The target was the HicB-like antitoxin of toxin-antitoxin system domain-containing protein from Massilia arenae.

Target sequence: MRMLTGIDFIADTRRHNMELPIALHKDENSIYGVTVPDLPGCYSSGHSIDDAIENARAAIYQHCDVLARDGKTVQINASSIQDLLVDEEYASAIWAVVSIDTSKFEGR

Starting nanobody sequence: QVQLQESGGGLVQAGGSLRLSCAVSGITSGIIFAYWYRQAPGKQRELVAIILYNDKTYYADSAKGRFTISRDNTKNTVYLQMDNLKPEDTAVYYCNAAIDFTVYWGQGTQVTVSS

Modelled complex:
Amino acid sequence: MRMLTGIDFIADTRRHNMELPIALHKDENSIYGVTVPDLPGCYSSGHSIDDAIENARAAIYQHCDVLARDGKTVQINASSIQDLLVDEEYASAIWAVVSIDTSKFEGR
Amino acid sequence: QVQLQESGGGLVQAGGSLRLSCAVSGITSGIIFAYWYRQAPGKQRELVAIILYNDKTYYADSAKGRFTISRDNTKNTVYLQMDNLKPEDTAVYYCNAAIDFTVYWGQGTQVTVSS
């Protein structure tokens, strides 16, 4: 199933960074799991909040790189944190944001 | 035991300023993220401001340019600086804070803005 949207190159050709919300969860083993609401199937984890956030950045780049290599359009529409905060699916999540360099998906 | 205490509310004239504080006690770790919401009589609760890990902030349209959320983890306190207050800002303001993946709620502080 393809739920990933690519980078919005039409809206702003000079925009090379975007911010994506990530949802952090802590399980019973003191590991921080990460889901990316705008990229279904993109997951990461870490042993600290800082590690989980940085690992989420890497996972996002890897997820999008795989889509681009498969010839799929990589287009991402970042959700509003305000909307995610009230979404019951994420009621127990702790929120952070990662900055993504969108120029890495412009293809050559 | 973790407790949140809001303070800094009160009566202020339109155009004035208030600084709300949300002090967290009973913790050994810092505040991971926090937010303020408010509720006026007869209205639905609305989100006002959010501060995330590493101090990224977001604001409701009604608050942008007038309100500033911040925190000081050395004092375990979250702040809401409210400038250029308007009568429609009258509400009870509530702080929520996440500590060690548990979100705690405060009791609220009344803000009343007279015209």

All structures and binding effects described here came from computation rather than measurement.

The first candidate carried Lys56→His + Phe101→Tyr. In the starting binder, Lys56 of CDR2 formed a salt bridge with target Glu19, and Phe101 of CDR3 sat among target Leu24, His25, Lys26, Tyr32, Ile49 and Ile94. Predicted binding after these mutations was far worse than that of the parent sequence. No reliable pose emerged, but histidine may have weakened the ion pair, and the added hydroxyl may have suited the largely nonpolar pocket poorly.

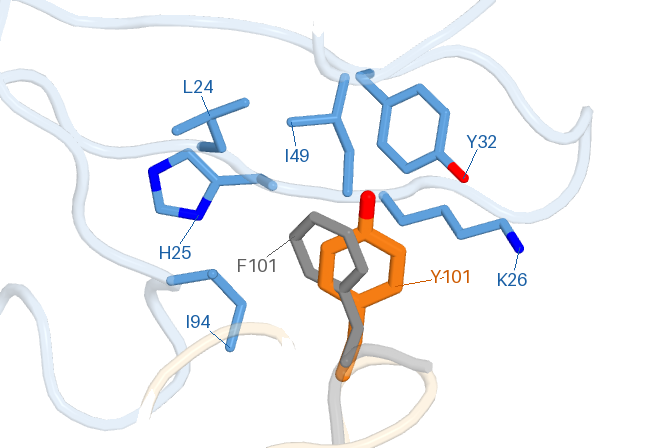
Phe101→Tyr overlaid on the parent pose, with the old side chain gray, the new one orange, and target residues including Leu24, Tyr32 and Ile94 blue. Dashes in these pictures mark polar contacts in a single prediction; the text counts only contacts that most of the models share.

Lys56→Trp + Tyr59→Trp replaced the partner of target Glu19 along with a CDR2 tyrosine that only grazed target Gln82. When introduced into the binder, the pair impaired predicted binding. The new contacts were uncertain, though two bulky indoles may have been hard to accommodate.

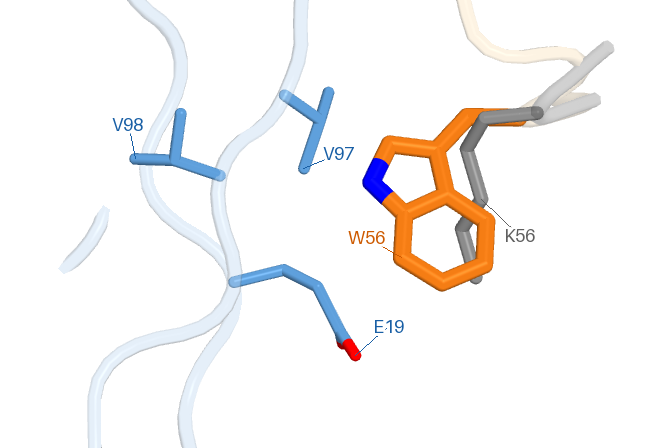
Lys56→Trp with target Glu19, Val97 and Val98.

Phe33→Trp + Phe101→Tyr enlarged both the CDR1 ring lying against target Leu85 and Ile94 and the CDR3 ring in the pocket. According to the structural model, this greatly decreased binding. The binder could not be placed with confidence. A second loss involving Tyr101 cast suspicion on its hydroxyl, although that mutation was never examined alone.

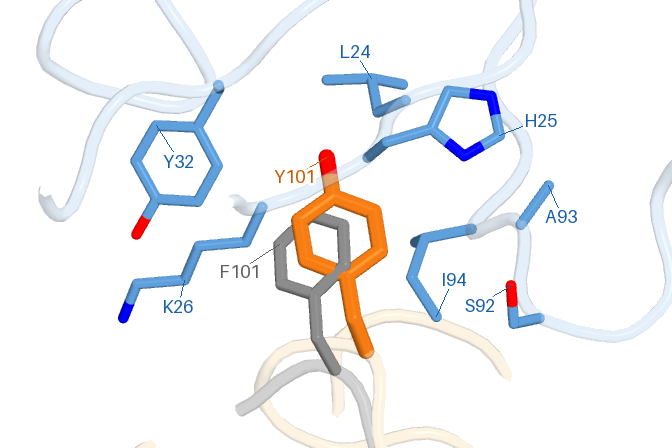
Phe101→Tyr on the parent pose, with target residues including Leu24, Tyr32, Ala93 and Ile94.

Lys56→Tyr was evaluated by itself, exchanging the charge paired with target Glu19 for a neutral aromatic ring. The result was predicted to be a much looser binder than the parent sequence. No dependable pose was found. With the rest of CDR2 as it stood, the ring apparently could not make up for the lysine.

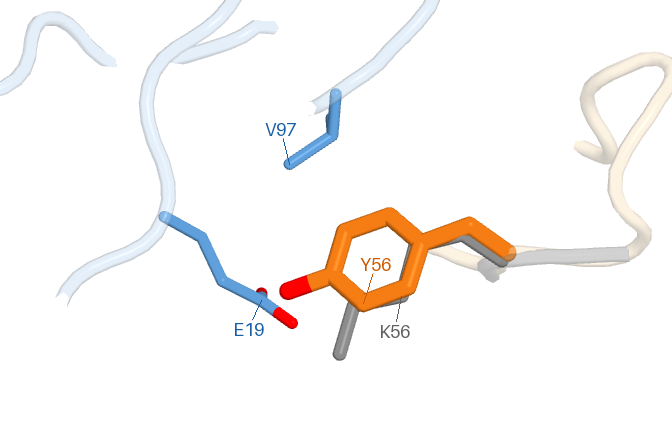
Lys56→Tyr on the parent pose, beside target Glu19 and Val97.

Phe33→Gln put a polar amide where the binder's ring had rested on target Leu85 and Ile94. Computed binding after the mutation was worse than that of the parent sequence. The glutamine's contacts remained unresolved, and in this background it may have given up nonpolar packing without securing anything in return.

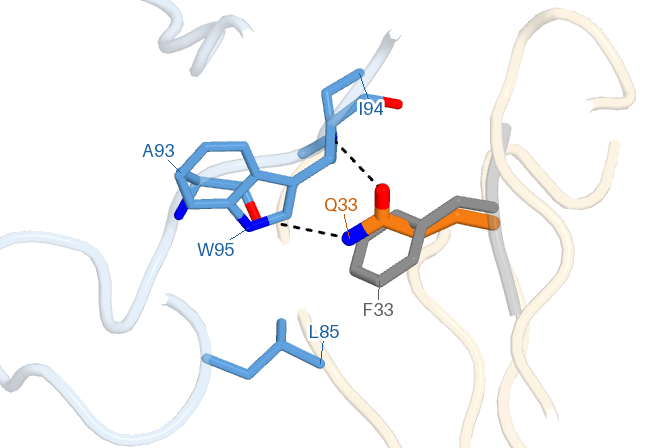
Phe33→Gln with target Leu85, Ala93, Ile94 and Trp95.

Tyr53→Glu + Tyr59→Phe altered two CDR2 tyrosines. Tyr53 lay against the target's helical residues Ile49, Asp50 and Ile53 and hydrogen-bonded to Asp50, whereas Tyr59 merely brushed target Gln82. Once introduced, the mutations severely impaired predicted binding. There was no trustworthy pose, but a carboxylate near target Asp50 would plausibly be repelled, besides covering the isoleucines poorly.

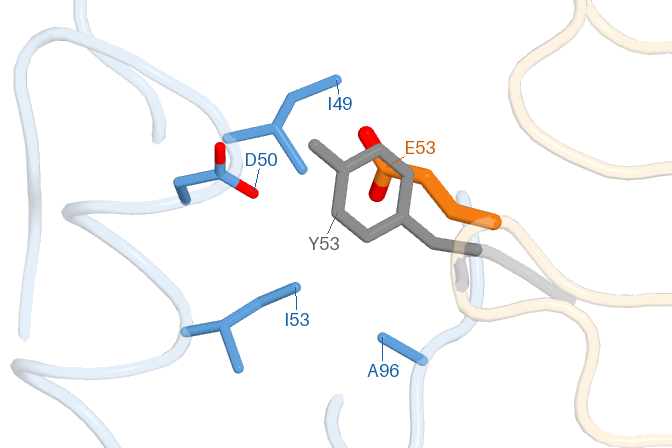
Tyr53→Glu on the parent pose, with target Ile49, Asp50, Ile53 and Ala96.

Phe33→Asn + Phe101→Gly removed two binder rings that both touched target Ile94, one beside target Leu85 and the other in the pocket. According to the model, binding decreased sharply. No clear arrangement of the complex emerged. Glycine would leave the pocket empty, a likely cost that could not be separated from the effect of the asparagine.

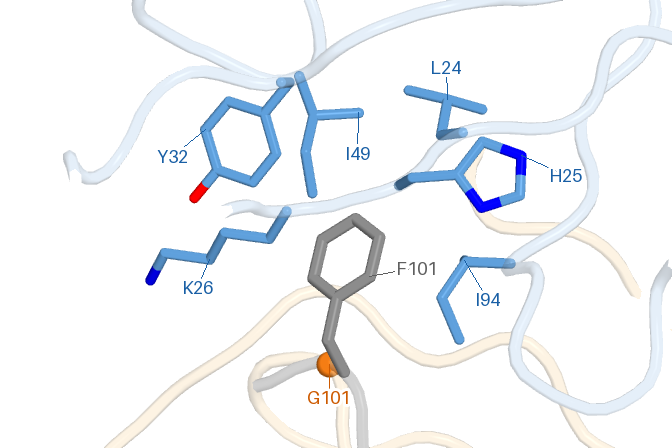
Phe101→Gly on the parent pose, with target residues including Leu24, Tyr32, Ile49 and Ile94.

Next under evaluation was Ile32→Trp + Phe101→Gln, which changed a CDR1 contact with target Ile94 and again replaced the ring in the pocket. This candidate was expected to bind far more loosely than the parent sequence. Its contacts could not be assigned, and either crowding by tryptophan or burial of a polar amide could have been responsible.

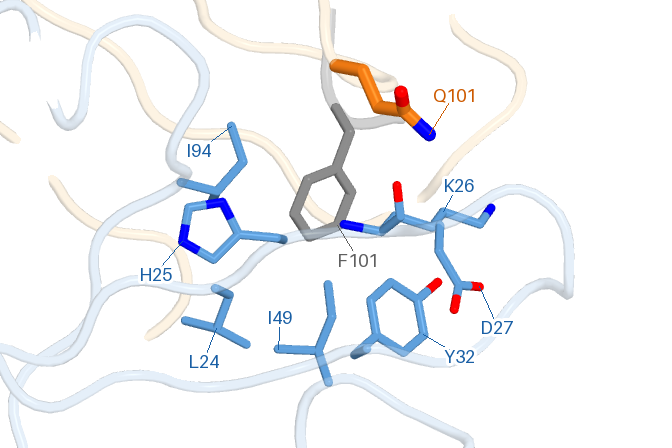
Phe101→Gln on the parent pose, with target residues including Leu24, Lys26, Tyr32 and Ile94.

Tyr53→His offered a smaller, more polar ring to target Ile49, Asp50 and Ile53, which the tyrosine had covered. Modelled binding was much worse than that of the parent sequence. Although the pose was uncertain, this single mutation suggested that aromatic character was insufficient without tyrosine's reach, surface or hydroxyl.

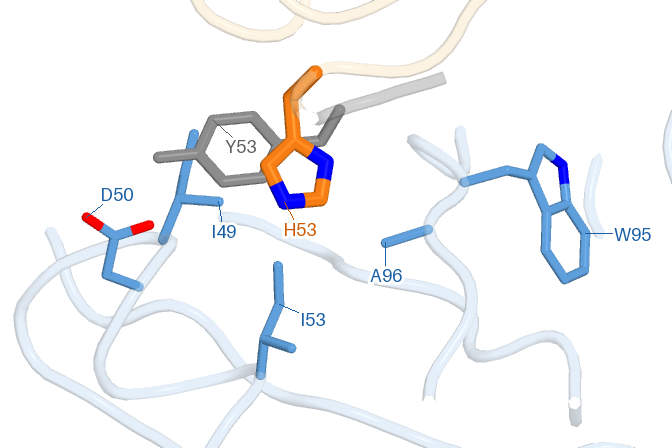
Tyr53→His on the parent pose, with target residues including Ile49, Asp50 and Ile53.

Leu52→Ala + Lys56→Arg trimmed the CDR2 leucine resting on the target strand at Trp95, Ala96 and Val97, while keeping a positive charge at the position facing target Glu19. Together the mutations strongly impaired predicted binding. No convincing pose was obtained. Alanine may have left too little surface against the strand, and arginine need not have stood in well for lysine.

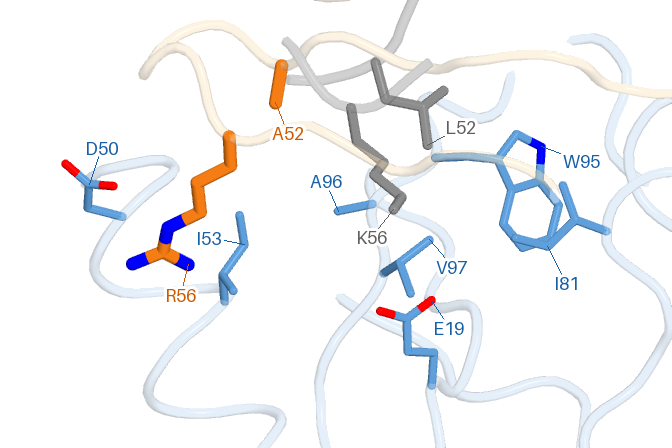
Leu52→Ala + Lys56→Arg with target residues including Glu19, Trp95, Ala96 and Val97.

Ile50→Phe enlarged a CDR2 side chain that met target Ile81 and Leu85. According to the structural model, the mutation decreased binding. The ring's placement was unresolved, but it was probably too bulky for the space beside this target helix.

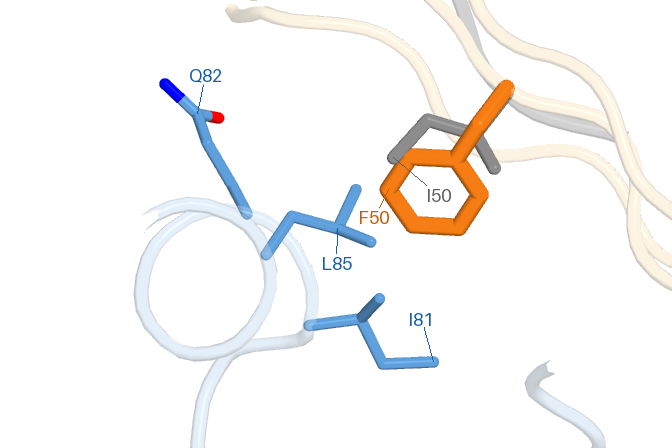
Ile50→Phe with target Ile81, Gln82 and Leu85.

Leu52→Val + Lys56→Tyr was then evaluated, shortening the side chain on target Trp95, Ala96 and Val97 and removing the salt bridge to target Glu19. The result was predicted to be a far tighter binder, and it became the parent sequence. Val52 kept contact with target Trp95 and Ala96, Tyr56 lay against target Glu19 and Val97, and binder Tyr53 gained a backbone-to-backbone hydrogen bond with target Trp95.

Because Lys56→Tyr alone had been strongly unfavorable, valine made the difference when Tyr56 was present. The smaller residue may have let CDR2 settle against the target strand while tyrosine took over the contact with Val97. Whether valine would have helped alone was not established.

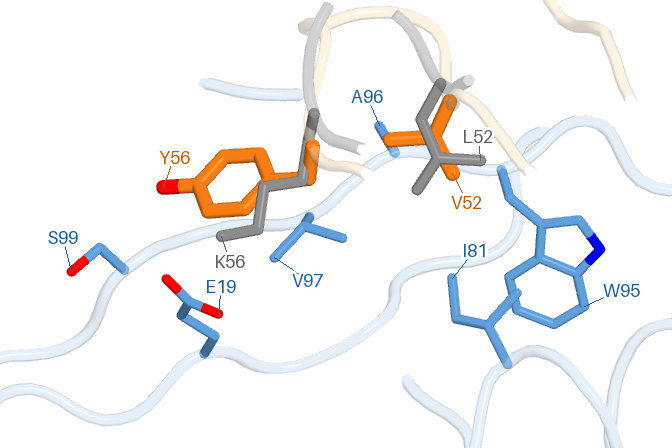
Leu52→Val + Lys56→Tyr with target residues including Glu19, Trp95, Ala96 and Val97.

In the new parent sequence, Tyr53→Pro replaced a residue that touched target Ile49, Asp50 and Ile53 and hydrogen-bonded to both Asp50 and the Trp95 backbone. Predicted binding afterward was far worse than that of the parent. No reliable pose remained. Proline lacks both the phenol ring and a backbone NH, so it could have disrupted the helix and strand contacts at once.

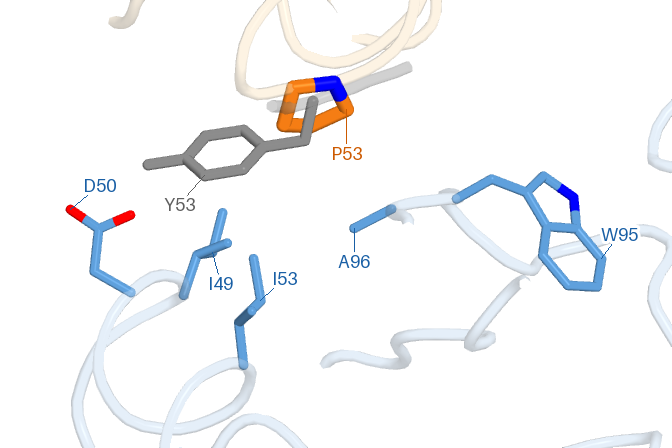
Tyr53→Pro on the parent pose, with target residues including Ile49, Asp50, Ile53 and Trp95.

Asp100→Gln neutralized the CDR3 residue that formed a salt bridge with target Lys26. When introduced into the binder, it greatly impaired computed binding. The glutamine made no lasting contact with the target, suggesting that the negative charge mattered and that polarity alone was no substitute.

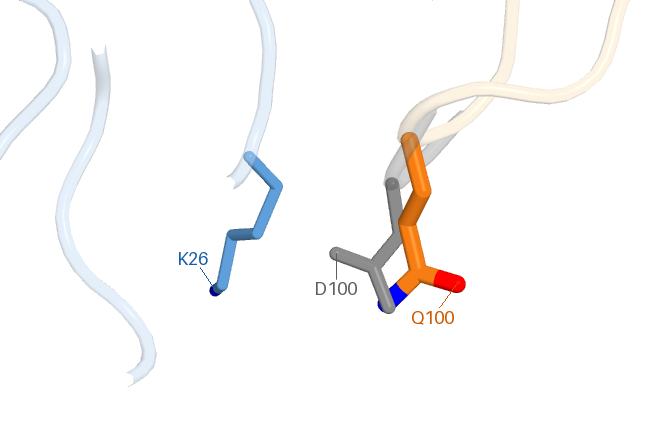
Asp100→Gln beside target Lys26.

Asn54→Asp changed a CDR2 residue that hydrogen-bonded to the backbone of target Val97. According to the model, binding decreased steeply. The new contacts were undetermined, but the two side chains are nearly the same shape, which pointed to the loss of the amide donor or the cost of a charge beside the target backbone.

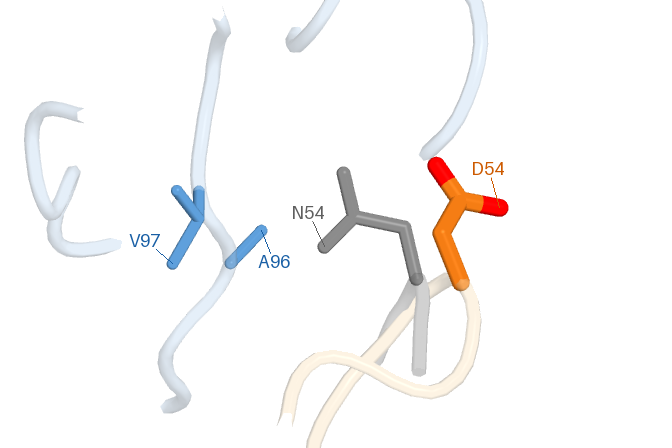
Asn54→Asp on the parent pose, with target Ala96 and Val97.

Evaluation of Tyr56→Arg returned a positive charge to the position where the binder's ring lay on target Glu19 and Val97. The candidate was predicted to be a much looser binder than the parent sequence. Arginine nevertheless formed a salt bridge with Glu19 and still touched Val97, so the contacts did not explain the loss. A rigid ring may have supported this arrangement of CDR2 better than a flexible chain.

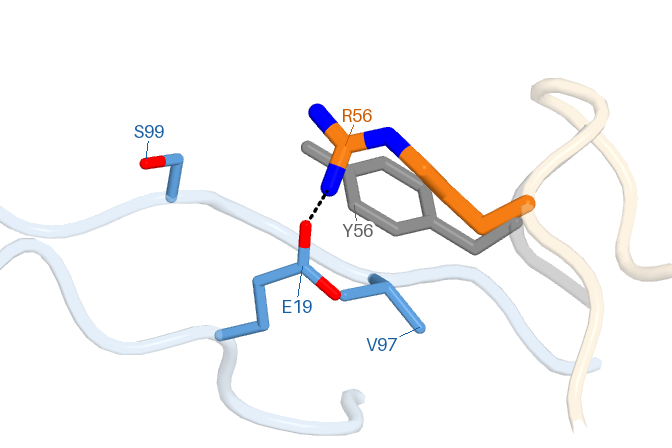
Tyr56→Arg with target Glu19, Val97 and Ser99.

Ile50→Phe was tried again, now in a parent whose isoleucine touched target Ile81, Gln82 and Leu85. Modelled binding after the mutation was far worse than that of the parent sequence. Once more the pose was uncertain, and losses in both backgrounds were consistent with limited room against the helix.

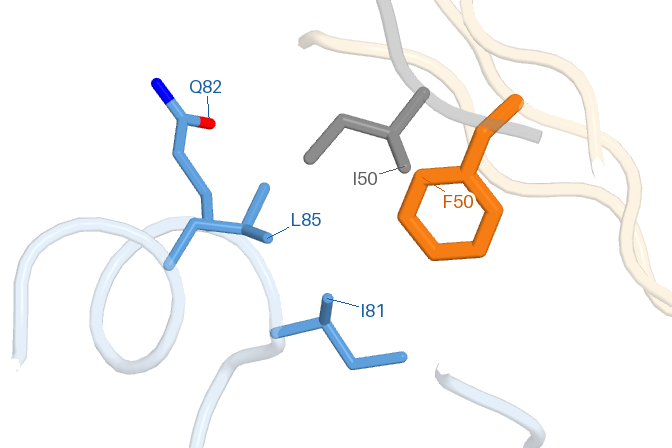
Ile50→Phe beside target Ile81, Gln82 and Leu85.

Phe33→Val + Val52→Arg shrank the side chain that now touched target Leu85, Ile94 and Trp95 and lengthened the one on target Trp95 and Ala96. Introduced together, the mutations severely impaired predicted binding. The model settled on no clear pose. A long, charged arginine probably fitted badly against the strand, although lost packing at binder position 33 may have contributed.

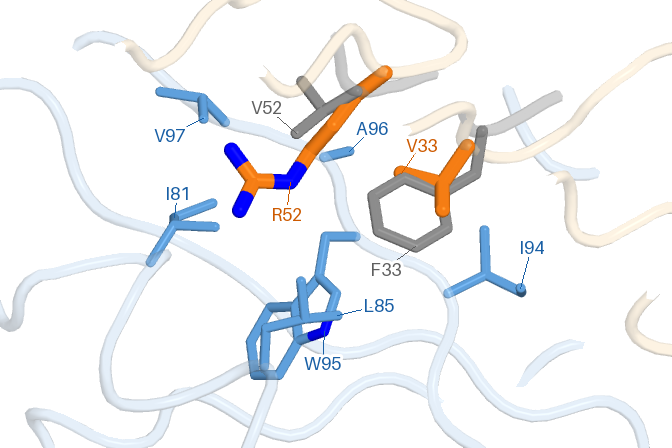
Phe33→Val + Val52→Arg on the parent pose, with target residues including Leu85, Ile94, Trp95 and Ala96.

Phe33→Gln recurred in the background of Val52 and Tyr56, removing the ring from target Leu85, Ile94 and Trp95. According to the structural model, it greatly increased binding, and the mutation was kept. Gln33 hydrogen-bonded to the backbone of target Ala93 and Trp95 while staying against Ile94. Elsewhere, binder Leu47 lost contact with target Leu85, and binder Ile50 with target Gln82 and Leu85.

The same mutation had been unfavorable in the starting sequence, so its benefit depended on the changes in CDR2. These may have positioned the binder so that the amide could reach the strand's backbone, forming bonds that outweighed the packing lost along the helix.

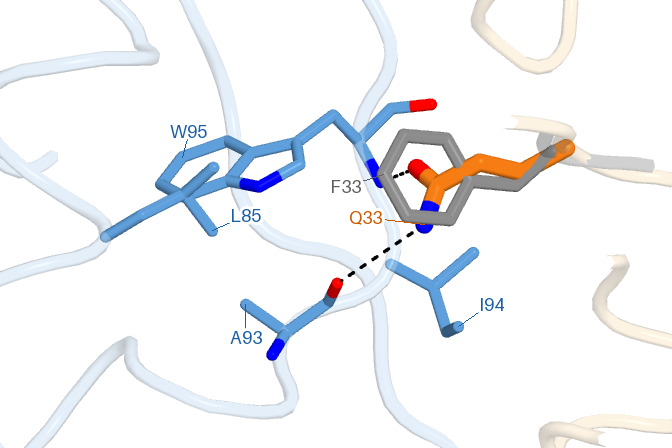
Phe33→Gln beside target Leu85, Ala93, Ile94 and Trp95.

The best candidate overall carried Phe33→Gln + Leu52→Val + Lys56→Tyr. It was predicted to bind far better than the starting nanobody, and its interface was modelled with confidence.

Final sequence: QVQLQESGGGLVQAGGSLRLSCAVSGITSGIIQAYWYRQAPGKQRELVAIIVYNDYTYYADSAKGRFTISRDNTKNTVYLQMDNLKPEDTAVYYCNAAIDFTVYWGQGTQVTVSS

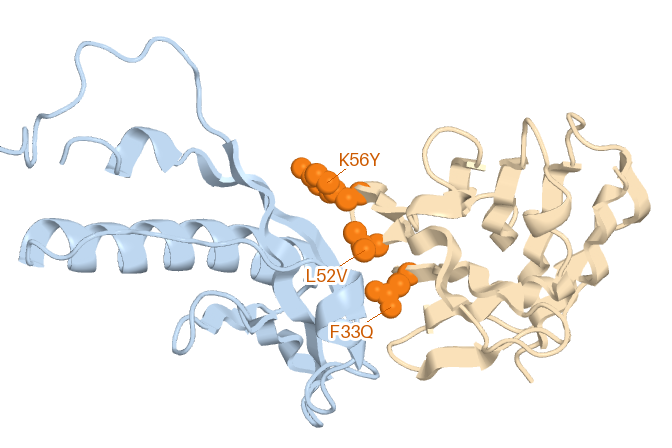
The whole final complex, with the target pale blue, the binder pale orange and the side chains that differ from the start shown as orange spheres.

Taken together, the predictions favored a binder that hydrogen-bonded to the target backbone from Ala93 to Val97, using Gln33, Asn54 and the main chain of Tyr53. That arrangement went with a compact valine at binder position 52 and a tyrosine at 56 covering target Glu19 and Val97. Gln33, Val52 and Tyr56 were best treated as a set, since the glutamine and the tyrosine each lowered predicted binding when placed alone in the starting sequence.

Around the strand, the predictions favored tyrosine at binder position 53 for the helix bearing target Asp50, a negative charge at 100 for target Lys26, and a modest aliphatic side chain at 50 for target Ile81. Phenylalanine appeared preferable at binder position 101, although it was only ever changed alongside another residue. The changes to avoid were a bulky ring at 50, an acid at 54, loss of the charge at 100, replacement of Tyr53 and arginine in place of Tyr56, along with, on the weaker evidence of paired mutations, alanine or arginine at 52.